User: What is the target?

Reply: An SDR family NAD(P)-dependent oxidoreductase from Pseudomonadota, possibly just one domain.

User: Here is its sequence: MNDTANKIIAAGRVAVITGAAKGLGAAMARRVAAEGMRLALFDNDEDALKAFASTLTVDHVVVVGDVSNASDLQRLRDEKR

And the starting minibinder: METLKLFFGDDEAYFSYYKDEDGKYYFKVKDEDGYDFIFEEDVESEEELEEVKEFFKEVIEEYNQ

Computed backbone of the complex, before any changes:
């Protein structure tokens, strides 16, 4: 039984992670997934991102794009549900 | 935009955050690969901000193991 009311890192919330295909970003994604958070994953390396995302057991969406491009970041916000 | 320097293990990591016009916080942790972590929730208090900082510290400590 989990008494985590008022936590911002909490099950059912969405964590948006850029650079999620490897390294620290992937580590962050795995850690928030262990907390039960849903994920919106963003990286410009489509193959690496999809391979990483296939290892996740939580609900997630994959968005391929470039963090320097505001249109790609807006698409990321739109794709997470 | 505000940037905090943090030491984790033997290396520096840069914890950056900024508050947009709507009062929402966006968080970025940068290392040599330029990772970003964006958190979509409204962070409205210092307690919530500290929770996010502690979470980043835990992840970085585990990553460095």

Where is the site?

Reply: It spans the target's V14–T18 strand, the helix carrying L24, M28 and R31, and loop residues I8 and I9. Structures and binding changes alike are computed predictions, not measurements.

User: Each mutant alters the best binder so far, the parent. Briefly: F to I at position 8, F to V at 37, V to F at 59, and binding?

Reply: Predicted to improve, making this the parent. Binder F59 reaches target L24 while keeping A27, M28 and R31, plausibly covering more hydrophobic surface. Binder V37 trades target I17 and M28 for L24 and G25.

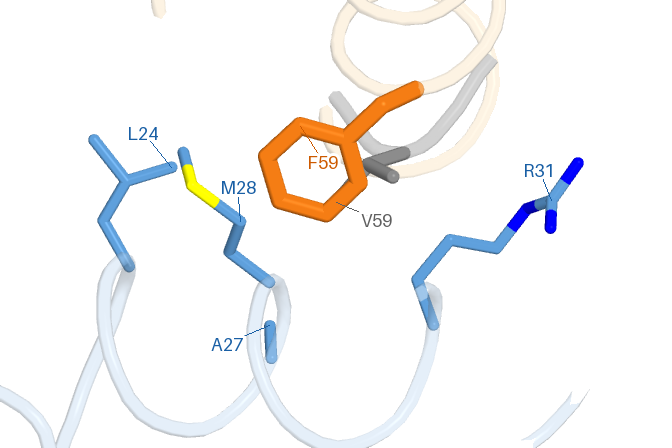
V to F at 59 is shown with target L24, A27, M28 and R31 (old side chain gray, new orange, target blue). These views use one predicted model apiece and draw its polar contacts as dashes; a bond that most other predictions lack is treated as absent in the text.

User: Do Y to E at position 26 and E to P at 41 make a better or worse binder?

Reply: Neither, as modelled; the parent stays. Binder E26 gains a salt bridge to target R77, but other bridges to R77 and R13 disappear, perhaps cancelling it.

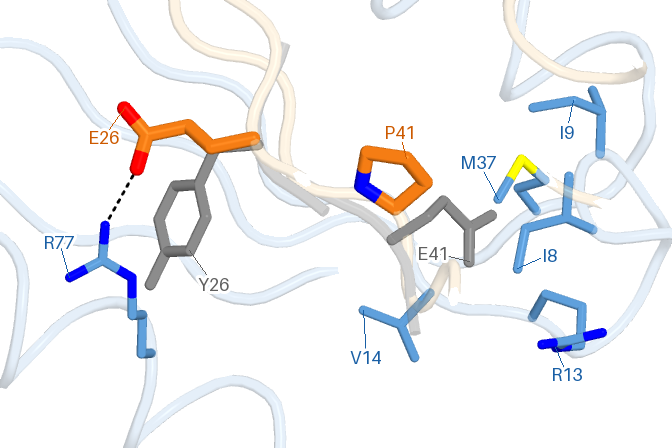
Y to E at 26 and E to P at 41 appear with target I8, R13 and R77.

User: After K to D at position 24, E to Q at 40 and F to V at 59, is binding more or less avid?

Reply: Predicted binding looks unchanged; the parent stays. Binder V59 covers less helix and Q40 lacks the bridge to target R77, but removing binder K24 may relieve repulsion from target R77 and K80.

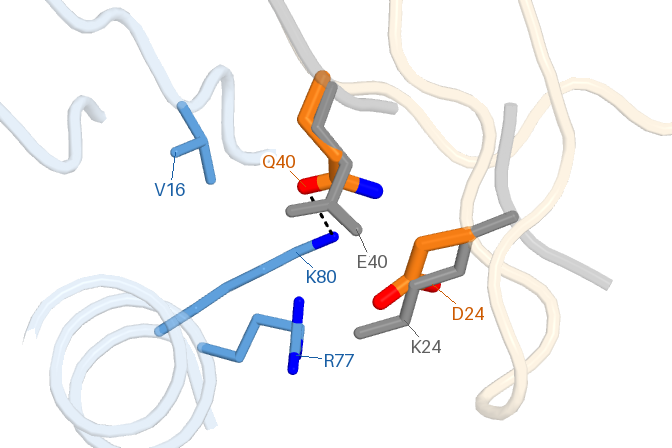
K to D at 24 and E to Q at 40 appear with target V16, R77 and K80.

User: Briefly: V to M at position 37, I to L at 38, E to V at 40?

Reply: No predicted effect; the parent stays. Binder L38 loses the hydrogen bonds to target T18, while V40 still pairs with target V16, a backbone interaction needing no particular side chain.

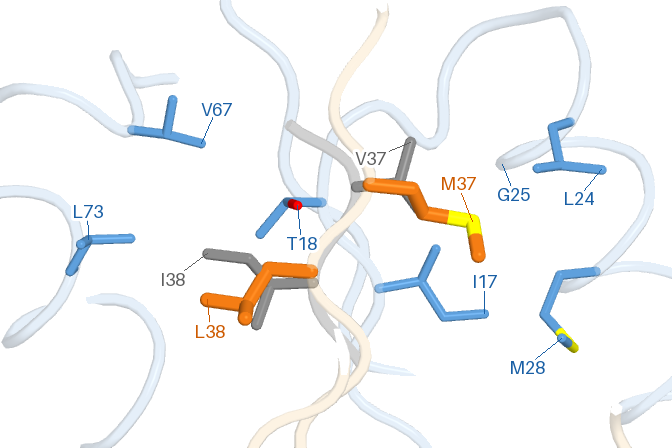
V to M at 37 and I to L at 38 appear with target I17, T18 and L24.

User: Better or worse with Y to F at position 26, E to D at 41 and I to T at 60?

Reply: Comparable in the prediction, so the parent stays. Binder F26 lacks the hydroxyl that bonds to target R77, apparently a dispensable link, and D41 preserves the bridge to target R13.

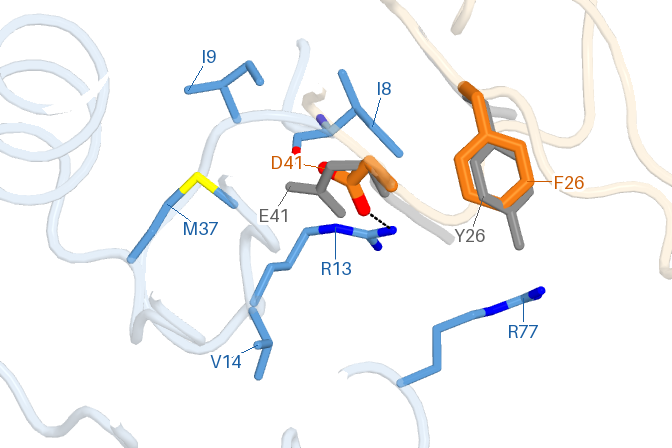
Y to F at 26 and E to D at 41 appear with target I8, R13 and R77.

User: More or less avid after I to V at position 38 and E to P at 58?

Reply: Far less, the prediction suggests, with no reliable placement; the parent stays. Binder I38 pairs with target T18 in the parent, while E58 only grazes R31. Proline may disrupt the binder's helix, though neither mutation is isolated.

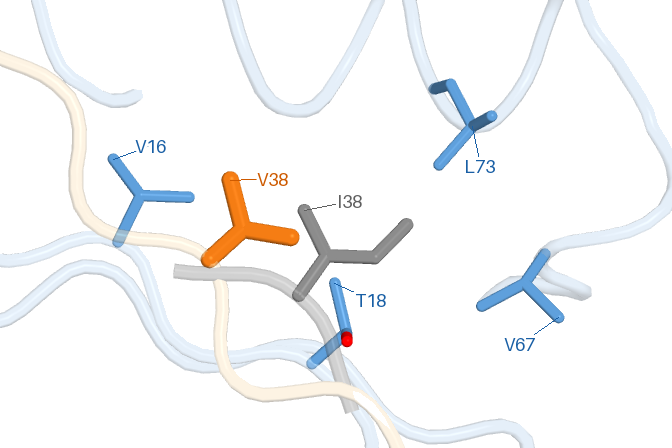
I to V at 38 appears with target V16 and T18.

User: Briefly: E to Q at position 40 and E to V at 41?

Reply: A predicted improvement, and the new parent. Binder Q40 swaps the bridge to target R77 for a hydrogen bond to K80. Binder V41 nestles against target I8 and A15, which plausibly suit a nonpolar neighbor, while binder E48 takes over the R13 bridge.

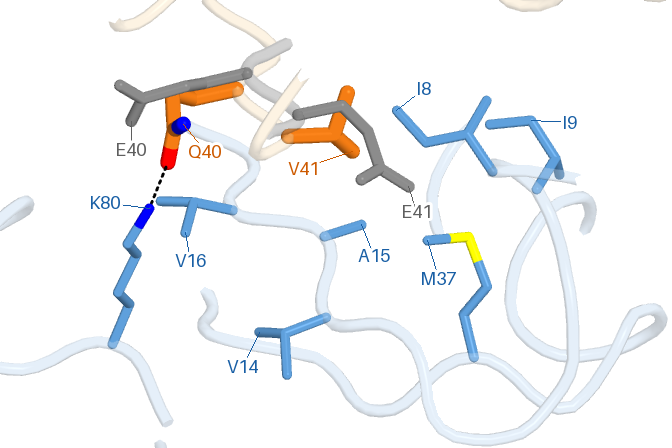
E to Q at 40 and E to V at 41 appear with target I8, A15 and K80.

User: Better or worse with L to V at position 6, D to N at 10 and F to L at 56?

Reply: Better, as computed, so these carry forward. Contacts don't explain it: binder positions 6 and 10 make no lasting target contact, and L56 touches target M28 less than phenylalanine does.

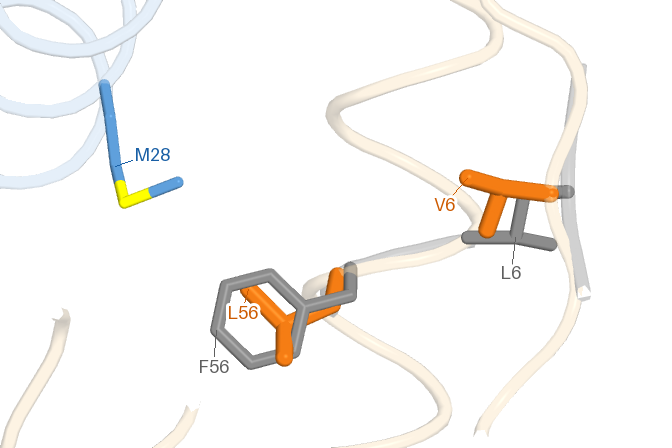
F to L at 56 and L to V at 6 appear with target M28.

User: More or less avid after K to R at position 28, F to W at 39, E to I at 48 and F to M at 55?

Reply: Far less in the prediction, with no convincing complex; the parent stays. Its F39 sits among target I9, A15, I17, M28 and V32, where tryptophan may not fit. Its F55 packing and E48 salt bridge are also at stake, so blame is uncertain.

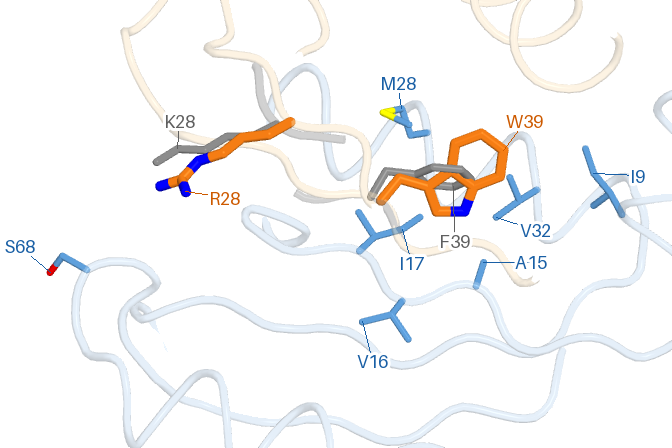
F to W at 39 and K to R at 28 appear with target I17, M28, V32 and S68.

User: Briefly: D to E at position 42, E to P at 51, Y to F at 63?

Reply: Predicted to impair binding; the parent stays. Binder E42 gains a backbone hydrogen bond with target R13 and F63 adds G23, but P51 loses the bond to I8, and the E48 bridge breaks.

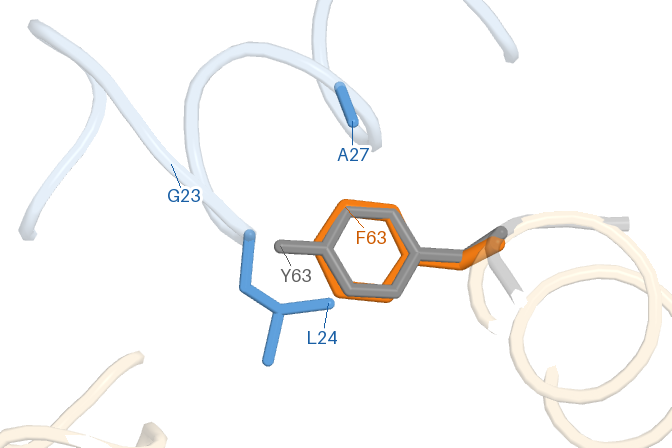
Y to F at 63 appears with target G23, L24 and A27.

User: Better or worse with Q to E at position 40, E to Q at 48 and F to W at 59?

Reply: Worse, as modelled; the parent stays. Binder E40 regains the bridge to target R77, while Q48 gives up R13. The bulkier W59 reaches no additional target residues.

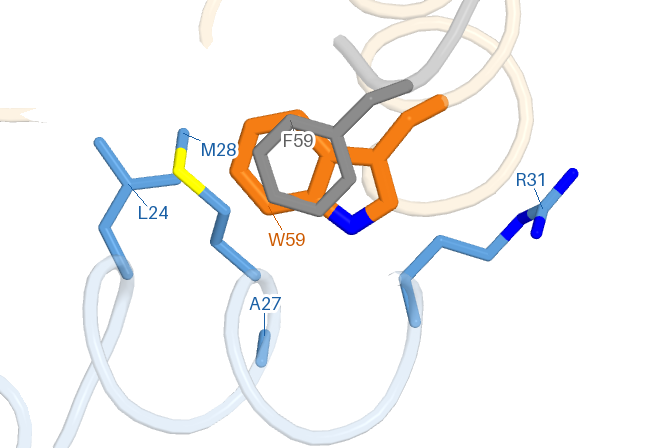
F to W at 59 appears with target L24, A27, M28 and R31.

User: More or less avid after D to E at position 20, E to K at 51 and F to Y at 59?

Reply: Less, the prediction suggests; the parent stays. Binder Y59 adds hydrogen bonds to the backbone of target L24 and M28, but burying a hydroxyl may be costly. Binder K51 also loses the bond to target I8.

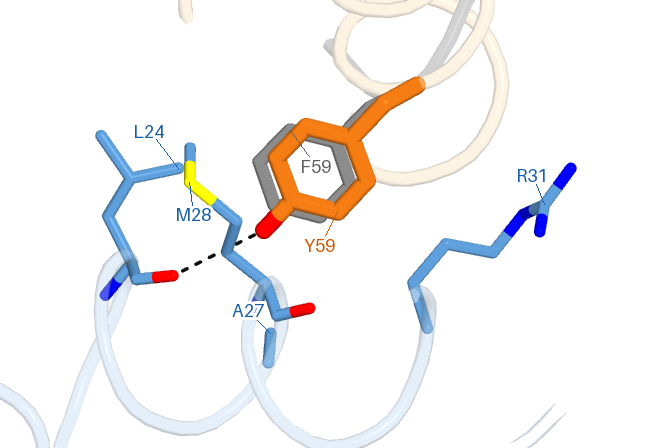
F to Y at 59 appears with target L24, A27, M28 and R31.

User: Briefly: D to N at position 33, D to E at 42, E to K at 58?

Reply: Predicted binding improves, giving a new parent. Binder E42 again bonds with target R13's backbone, while N33 and K58 stay clear of the target. E42 also occurs in a losing mutant, so credit is uncertain.

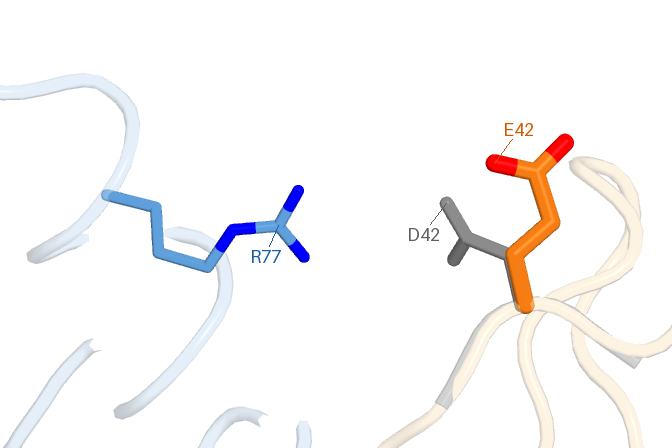
D to E at 42 appears with target R77.

User: Better or worse with Y to L at position 18, E to P at 51, E to Q at 54 and E to I at 61?

Reply: Better, as computed; this becomes the parent. Only binder P51 touches the target, resting on I8. The binder shifts, bringing its V29 and V37 onto target M28, which may explain why proline fares differently in this combination.

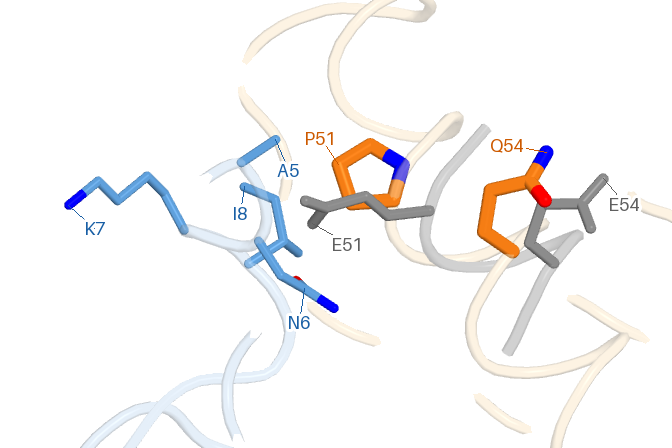
E to P at 51 and E to Q at 54 appear with target N6, K7 and I8.

User: More or less avid after A to Y at position 13, V to I at 29 and Y to F at 63?

Reply: Far less, by prediction; the parent stays. Binder F63 cannot keep tyrosine's hydrogen bond to target L24's backbone, and binder positions 29, 37 and 56 all leave target M28. Binder Y13 makes no lasting target contact.

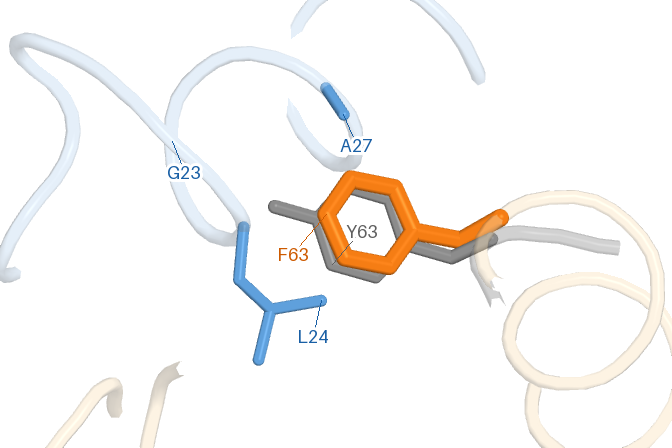
Y to F at 63 appears with target G23, L24 and A27.

User: Briefly: K to G at position 30, P to S at 51, F to L at 55?

Reply: A large predicted loss; the parent stays. Binder L55 loses target I9 and V32, and S51 moves from target I8 to I9, probably loosening the hydrophobic core. Glycine may also destabilize the binder's strand.

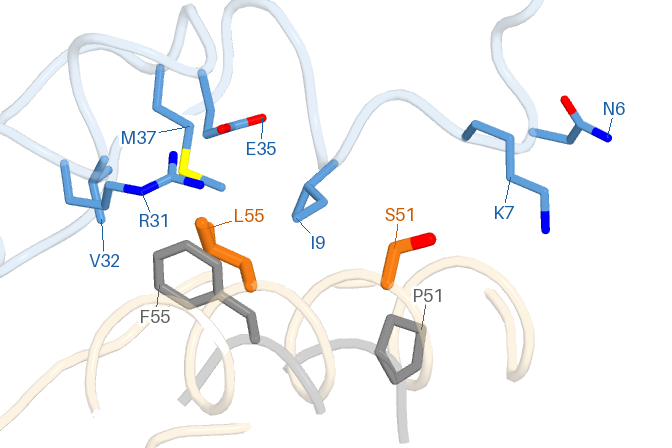
P to S at 51 and F to L at 55 appear with target I9, R31 and V32.

User: Which design is best overall?

Reply: The current parent, predicted to bind far better than the start: METLKVFIGNDEAYFSYLKDEDGKYYFKVKDENGYDVIFQVEVESEEELEPVKQFLKKFIIEYNQ

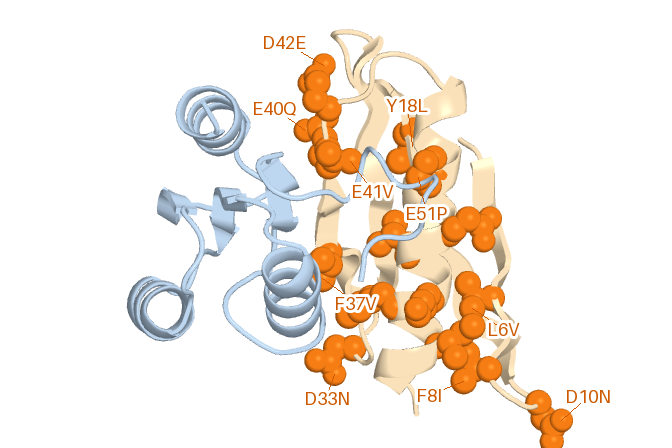
The final complex shows the target pale blue, the binder pale orange and mutated side chains as orange spheres.

User: What does this target want?

Reply: The predictions favor backbone pairing of binder positions 38 and 40 with target T18 and V16, beside a hydrophobic core. Binder F39 and F55 cover target I9 and V32, while F59 spans L24 to R31. Compact nonpolar residues suit binder positions 29 and 37 near target M28, and 41 and 51 near I8. At the rim, binder Y63 bonds to target L24's backbone and E62 bridges to R31.

They lean against replacing those aromatics or putting proline at 58, and extra salt bridges to target R77 bring no clear benefit. Because the mutations come in groups, each individual preference remains an inference.